# Designing a minibinder against an aspartate carbamoyltransferase regulatory chain

An exposed β-strand edge poses a particular chemical problem. Almost any extended peptide can offer it backbone hydrogen bonds, so a selective partner must also fit the surrounding side chains, here a mixture of aromatic, aliphatic and acidic groups. The target is the aspartate carbamoyltransferase regulatory chain, possibly a single domain of it, from a DPANN archaeon.

Target sequence: MTDDEKIIGYIENGIVIDHIPQGRVWQIVELLHLNDPMRYEGGIFSLGDGYESRKVGKKGILKVEGVSLRKNDIDLVALVAKEATISEIENGRIKQKYDAEIPEVLDGVVNCPNLNCITNDETQRVMSKIYSGDDLFMCHYCRSEFGEDKIKFLGGK

Starting minibinder: FDRPVRTLDTPEAEVELYVDNPDLAPSELIELPFETSAGLLPIPVPSPEATDVRFELIIRYRP

Structure prediction before any mutation:
Amino acid sequence: MTDDEKIIGYIENGIVIDHIPQGRVWQIVELLHLNDPMRYEGGIFSLGDGYESRKVGKKGILKVEGVSLRKNDIDLVALVAKEATISEIENGRIKQKYDAEIPEVLDGVVNCPNLNCITNDETQRVMSKIYSGDDLFMCHYCRSEFGEDKIKFLGGK
Amino acid sequence: FDRPVRTLDTPEAEVELYVDNPDLAPSELIELPFETSAGLLPIPVPSPEATDVRFELIIRYRP
Repeated sequence: MTDDEKIIGYIENGIVIDHIPQGRVWQIVELLHLNDPMRYEGGIFSLGDGYESRKVGKKGILKVEGVSLRKNDIDLVALVAKEATISEIENGRIKQKYDAEIPEVLDGVVNCPNLNCITNDETQRVMSKIYSGDDLFMCHYCRSEFGEDKIKFLGGK
Repeated sequence: FDRPVRTLDTPEAEVELYVDNPDLAPSELIELPFETSAGLLPIPVPSPEATDVRFELIIRYRP
């Protein structure tokens, strides 16, 4: 029996995100707005941390039942938990399972760190567009390049 | 886990926190701001630096 089968046995319809690096669970709360009731009506979210993992020592697990995550929400998880495994569950079965992958283009997910960027000017109302490469990110508008250490998420301020 | 160490019941959601060490010191906790219709309500949760703690936070949003 795999770890996926153990996780799936506890939800009927939803998403399981496994192998979240320890200490990243609260970033997930901020990024997915799990503390905002206007975002999710009727869903059940279970966030655990400190579980044993053979590969990384300790891990977090997020279970989401009764609601669907948007593509932008899934993109946020990939930025925080690069090695995470995402399992989409339907009727108690794995509908799809994949490793989290950072999309090449991030629309409205990540703030540009350049305070002079048009996307940081609230009067312009321009959504961010960030390109993702090998350990490097670049803003579409101001062409600033930055590393993962400069990433600020739009929902988790 | 037998019982939550903290519960929060609001019009928006029911929140339960379970930890394997119910006697965590205040220095081992951080405040998670939980949004309600009445404003931000801080929920004390284990710090990410408390690596010896296993916990589960359950949020049940009301329809």

Every structure and binding outcome here is predicted by computation, not measured. The binder's last strand pairs with the target strand running from Ile44 to Asp49. Each candidate is compared with the working design, the best so far. Swaps are always in the binder, and target residues are labelled as such.

## 1. p.Leu57Arg + p.Ile59Phe

Leu57 and Ile59, on the pairing strand, rest against target Trp26 and Leu34, respectively. Against the working design, this variant loses heavily on predicted affinity. No reliable bound arrangement emerges. Burying a charge or crowding in a ring could each disrupt this nonpolar patch.

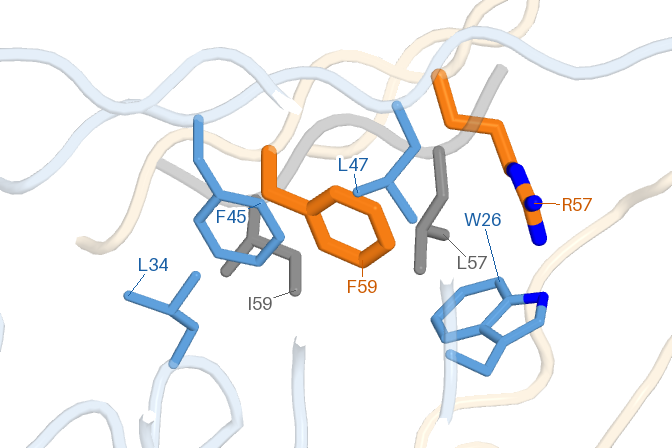
Swaps p.Leu57Arg + p.Ile59Phe near target Trp26, Leu34, Phe45 and Leu47, with old side chains gray, new ones orange and target residues blue. Each close-up shows one of several predicted models, with close polar atoms joined by dashes; the text follows the consensus of the predictions, so the two can differ.

## 2. p.Leu57Met + p.Ile59Val

The same residues also form backbone hydrogen bonds, Leu57 with target Leu47 and Ile59 with target Phe45. With these swaps, the binder is predicted to grip about as well, and the working design stays. Both bonds survive. Met57 touches target Trp26 and Leu47, while Val59 trades target Leu34 for Phe45. Modest aliphatic changes appear tolerable.

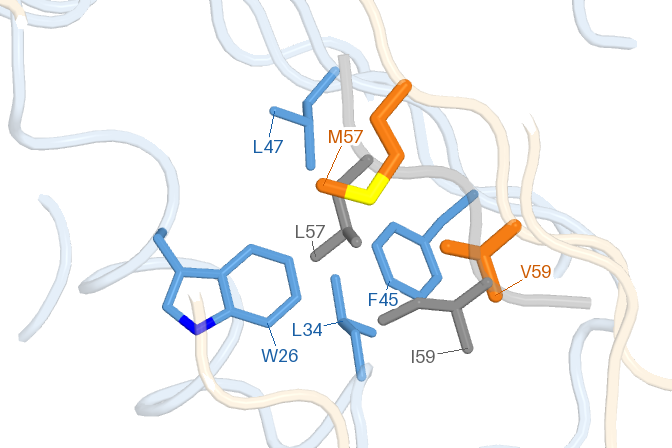
Swaps p.Leu57Met + p.Ile59Val beside target Trp26, Leu34, Phe45 and Leu47.

## 3. p.Tyr61Phe

Tyr61 hydrogen-bonds to the backbone of target Leu34 and Asp36 and nestles among target Pro37, Tyr40 and Phe45. In essence, removing its hydroxyl leaves predicted binding unmoved, so tyrosine stays. Phe61 loses those bonds but still meets target Tyr40 and Phe45, and the latter gains contacts from binder Phe34 and Ile59. Nonpolar packing may compensate.

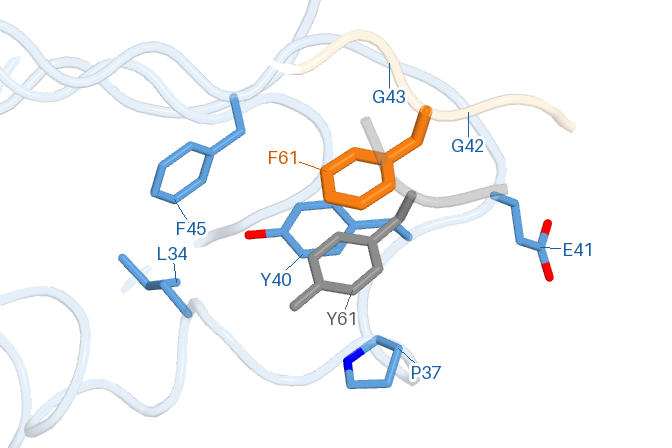
Swap p.Tyr61Phe among target Leu34, Pro37, Tyr40 and Phe45.

## 4. p.Pro48Lys

Pro48, in a loop, lies against target Gly23 and Trp26. The variant ties with the working design on predicted affinity and is not kept. Lys48 touches only target Gly23, suggesting that this position's contact with the tryptophan is dispensable.

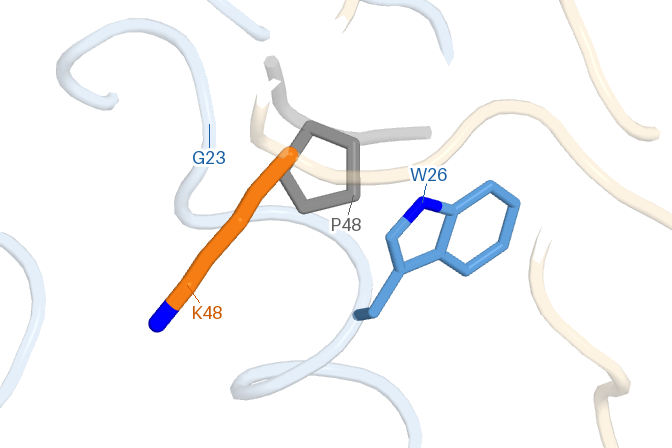
Swap p.Pro48Lys beside target Gly23 and Trp26.

## 5. p.Phe34Thr + p.Val53Asn + p.Ile59Met

Phe34 touches target Asn35, Val53 grazes target Asp49 and Gly50, and Ile59 meets target Leu34. With these swaps, the modelled grip is about the same, and none is kept. Thr34 loses steady contact, Asn53 remains peripheral, and Met59 reaches target Leu34 and Phe45. Binder Leu41 replaces residues 33 and 35 in hydrogen-bonding to target Asn35, a rearrangement that may balance the losses.

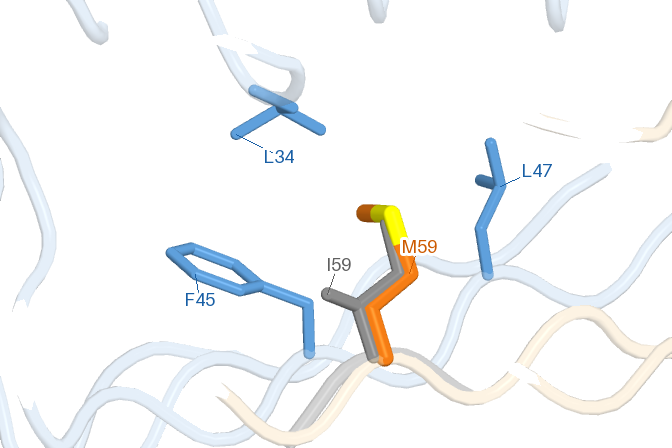
Swap p.Ile59Met beside target Leu34, Phe45 and Leu47.

## 6. p.Pro46Phe + p.Val53Asn + p.Ile58Tyr

The backbone of Pro46 hydrogen-bonds to target Trp26, while Val53 and Ile58 only brush the target. These swaps push predicted binding downward and are dropped. Tyr58 reaches target Ile44, but Phe46 and Asn53 make no lasting contact, and binder Pro48 and Leu57 both leave target Trp26. Uncovering that ring is a plausible cause, though no single swap can be blamed.

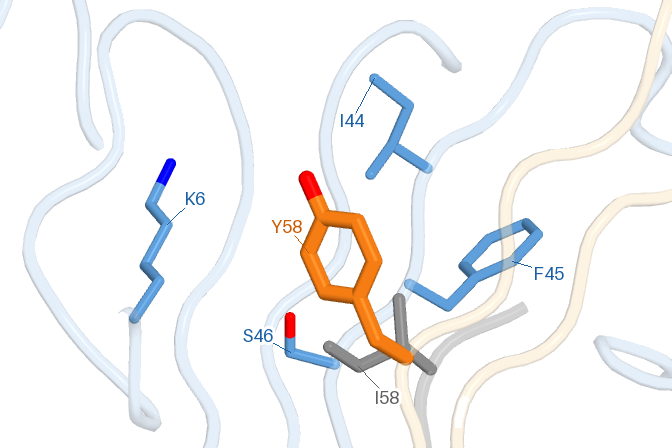
Swap p.Ile58Tyr near target Ile44, Phe45 and Ser46.

## 7. p.Leu57Arg + p.Tyr61Asp

Leu57 covers target Trp26, and Tyr61 sits between target Pro37 and Phe45. Against the working design, this variant loses badly on predicted affinity. Again there is no dependable bound structure. Arg57 is common to both collapses, which casts suspicion on it, but Asp61 also replaces a well-packed ring with a charge near target Asp36.

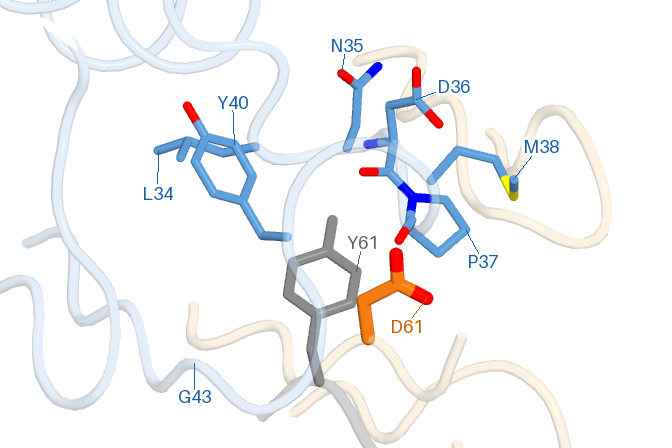
Swap p.Tyr61Asp, laid onto the earlier design's pose, near target Leu34, Asp36, Pro37 and Tyr40.

## 8. p.Phe34Leu + p.Leu57Phe + p.Ile59Val

The original residues touch target Asn35, Trp26 and Leu34, respectively. With these swaps, the binder is predicted to grip less well, and they are discarded. Phe57 and Val59 preserve strand pairing, but the binder's Leu34 only skims target Trp26, and binder Pro33 and Glu35 lose their hydrogen bonds to target Asn35. Since Val59 appears in a tie in candidate 2, the bulkier Phe57 or the change at 34 seems likelier to be responsible.

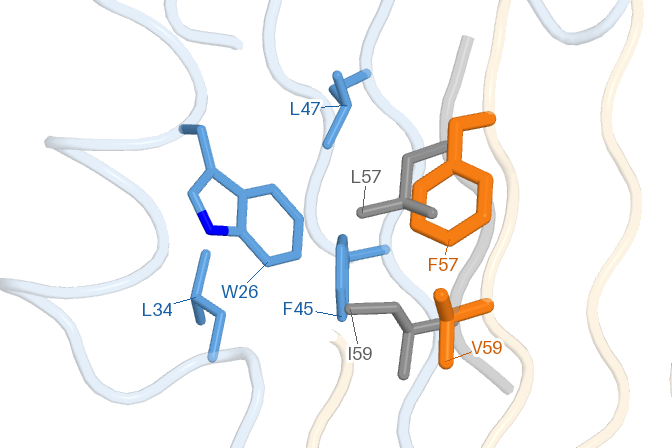
Swaps p.Leu57Phe + p.Ile59Val beside target Trp26, Leu34, Phe45 and Leu47.

## 9. p.Leu32Arg + p.Phe55Glu

Leu32 lightly touches target Trp26 and Val29, and Phe55 rests against target Trp26 and Asp49. The pair lowers predicted binding and is dropped. Arg32 meets target Trp26 and Glu55 hydrogen-bonds to it, but binder Pro46 and Pro48 lose their hold on that ring. Glu55 also sits near target Asp49, so charge repulsion may add to the cost.

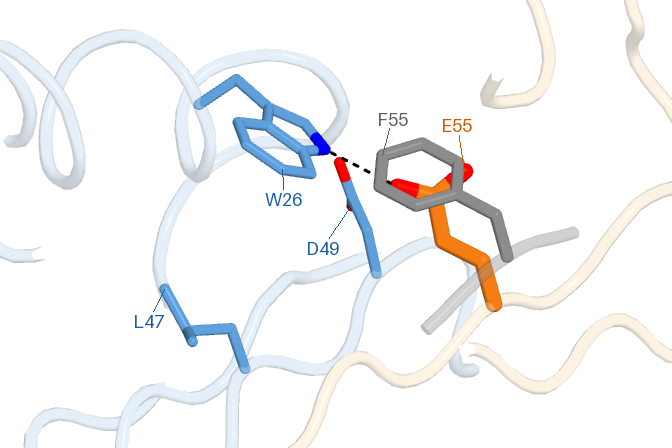
Swap p.Phe55Glu beside target Trp26, Leu47 and Asp49.

## 10. p.Glu35Gln + p.Glu56Phe + p.Leu57Ala

Glu35 forms a backbone hydrogen bond with target Asn35 and lies near the like-charged target Asp36. Glu56 hydrogen-bonds to target Ser46, and Leu57 covers target Trp26. The variant loses to the working design on predicted affinity. Gln35 shifts to target Pro37, Phe56 finds target Ile7, and Ala57 keeps its strand pairing but no longer reaches the tryptophan. Lost packing and hydrogen bonds probably outweigh any relief from repulsion.

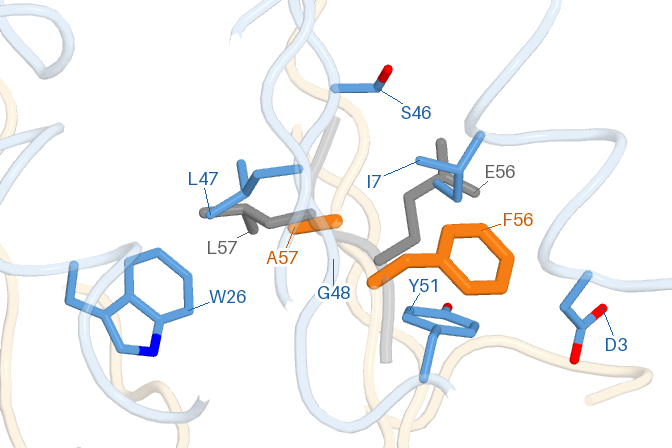
Swaps p.Glu56Phe + p.Leu57Ala near target Ile7, Trp26, Ser46 and Leu47.

## 11. p.Pro33Val + p.Glu35Pro

Pro33 and Glu35 both hydrogen-bond through their backbones to target Asn35, with Glu35 close to target Asp36. With these swaps, the binder is predicted to grip better, and it becomes the working design. Val33 keeps its bond, Pro35 gives up its own and settles against target Pro37, and binder Leu32 now touches target Asn35. Removing a repulsive charge and refitting the strand could both help.

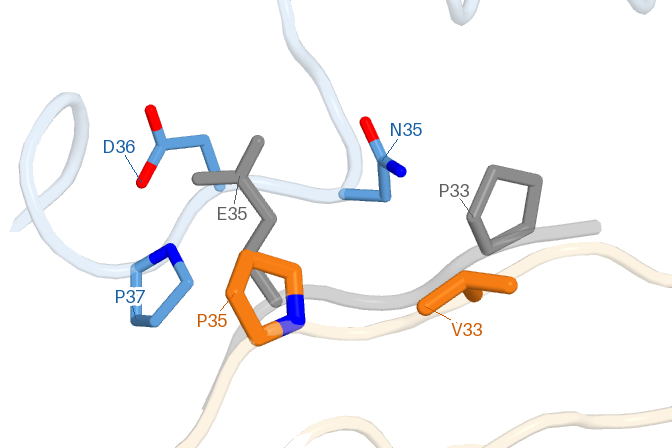
Swaps p.Pro33Val + p.Glu35Pro beside target Asn35, Asp36 and Pro37.

## 12. p.Leu41Arg

Leu41 sits on another strand, without lasting target contact. The swap pushes predicted binding upward and is carried forward. Arg41 makes no lasting contact either, so the contacts do not explain the gain.

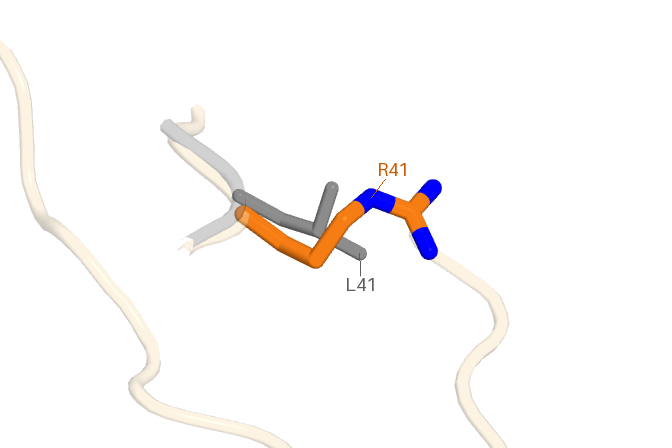
Swap p.Leu41Arg, with no target residue close enough to draw.

## 13. p.Ala38Glu

Ala38 lies in a loop, also without lasting target contact. Against the working design, the variant ties on predicted affinity and is not kept. Glu38 likewise stays clear of the target, where its charge presumably matters little.

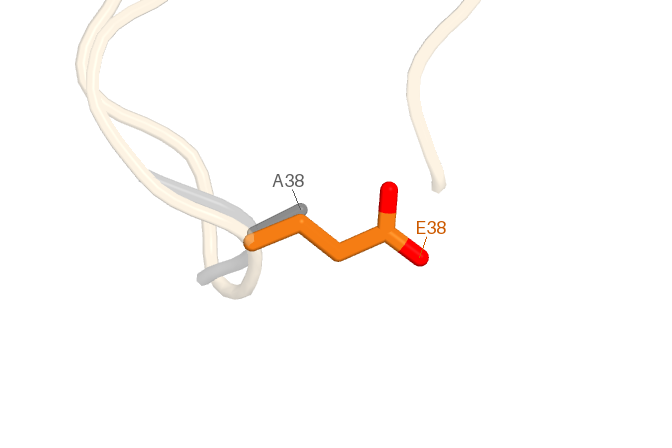
Swap p.Ala38Glu, with no target residue close enough to draw.

## 14. p.Phe55Ala

Phe55 now touches target Val25, Trp26 and Asp49. With alanine here, the modelled grip is about the same, and phenylalanine stays. Ala55 still meets target Trp26 and pairs with the target Asp49 backbone, while binder Glu56 gains a hydrogen bond to target Tyr51. The ring appears dispensable, so its loss alone is unlikely to explain candidate 9.

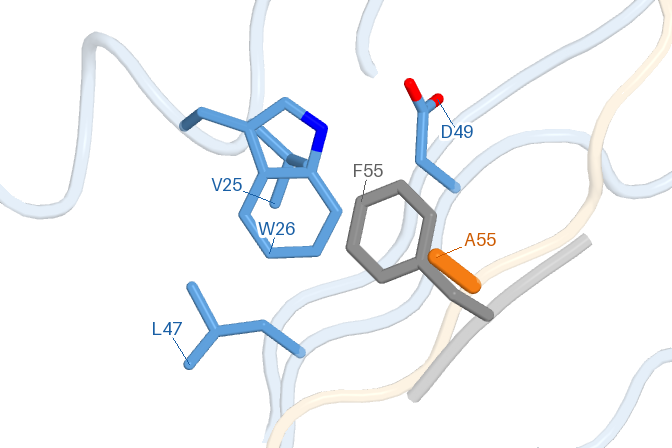
Swap p.Phe55Ala beside target Val25, Trp26, Leu47 and Asp49.

## 15. p.Glu28Arg + p.Pro48Ser + p.Glu56Asp

Glu28 has no steady target contact, and Pro48 touches target Gly23 and Trp26. Glu56 meets target Ile7 and hydrogen-bonds to target Ser46. Together the swaps raise predicted binding, and all are carried forward. Arg28 remains out of contact, Ser48 keeps only target Gly23, and the shorter Asp56 hydrogen-bonds to target Tyr51, while binder Ile58 settles against target Ser46. This repacking may help, but the credit cannot be divided among the swaps.

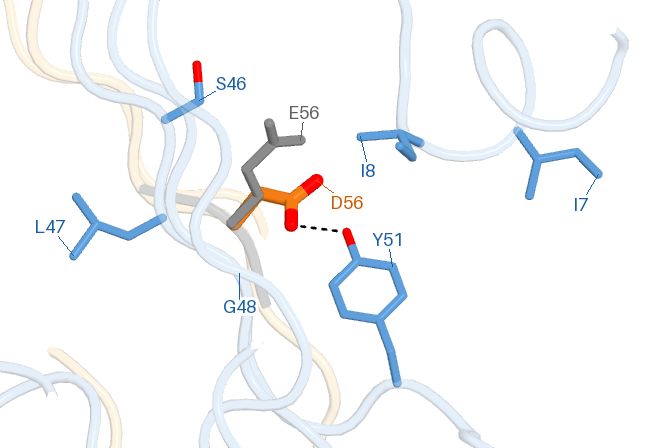
Swap p.Glu56Asp near target Ile7, Ser46 and Tyr51.

## 16. p.Val33Ile + p.Pro35Met

Val33 hydrogen-bonds to target Asn35, and Pro35 rests against target Pro37. The variant loses to the working design on predicted affinity. Ile33 keeps its bond, and Met35 forms a backbone bond with target Asn35 but trades target Pro37 for Asp36. Binder Leu32 moves from target Asn35 to Trp26. Shape seems to matter more here than an extra hydrogen bond.

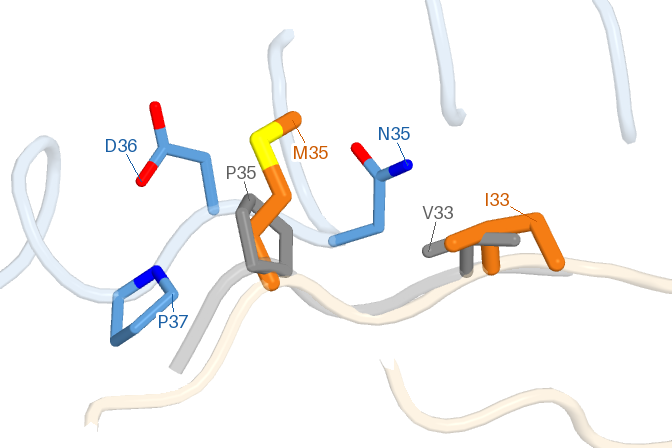
Swaps p.Val33Ile + p.Pro35Met beside target Asn35, Asp36 and Pro37.

## 17. p.Val33Pro

This swap restores the starting residue where Val33 hydrogen-bonds to target Asn35. With proline back, the binder is predicted to grip less well, so valine stays. The bond persists, but binder Leu32 again moves from target Asn35 to Trp26. Valine therefore contributes in its own right in this background, perhaps by favoring a better strand conformation.

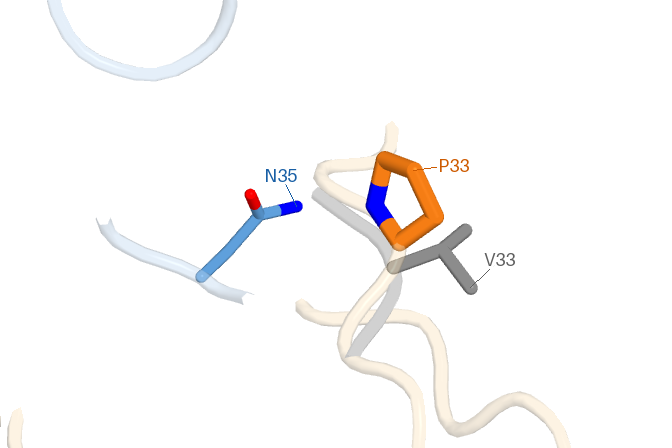
Swap p.Val33Pro beside target Asn35.

## What this target wants from a binder

The best design is candidate 15, carrying p.Glu28Arg + p.Pro33Val + p.Glu35Pro + p.Leu41Arg + p.Pro48Ser + p.Glu56Asp. Its interface is confidently modelled, and it is predicted to bind far better than the starting design.

Final minibinder: FDRPVRTLDTPEAEVELYVDNPDLAPSRLIELVFPTSAGLRPIPVPSSEATDVRFDLIIRYRP

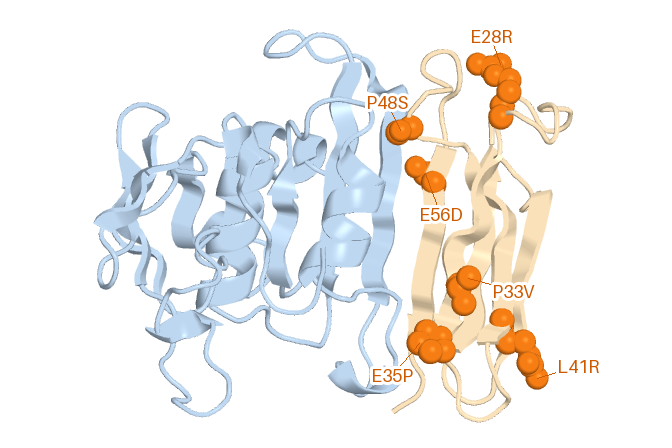
The final complex, with the target pale blue, the binder pale orange and side chains that differ from the start as orange spheres.

The predictions favor an intact pairing strand, with binder positions 55, 57, 59 and 61 bonded to the backbone of target Asp49, Leu47, Phe45 and Gly43. Positions 57 and 59 suit medium aliphatic side chains, and 61 an aromatic ring, with the hydroxyl optional. Target Trp26 is best kept covered, with Leu57 against it and the Pro46 backbone hydrogen-bonded to it. Positions 48 and 55 tolerate smaller residues.

Beside target Asn35 to Pro37, the predictions favor binder Val33 together with Pro35. They also favor Arg41, for reasons the contacts do not reveal, and Arg28, Ser48 and Asp56 as a set.

The features to avoid come from combined swaps, so each remains an inference: a charge at 57 or 61, alanine at 57, a bulky ring at 46, 57 or 59, and an acid facing target Asp36 or Asp49.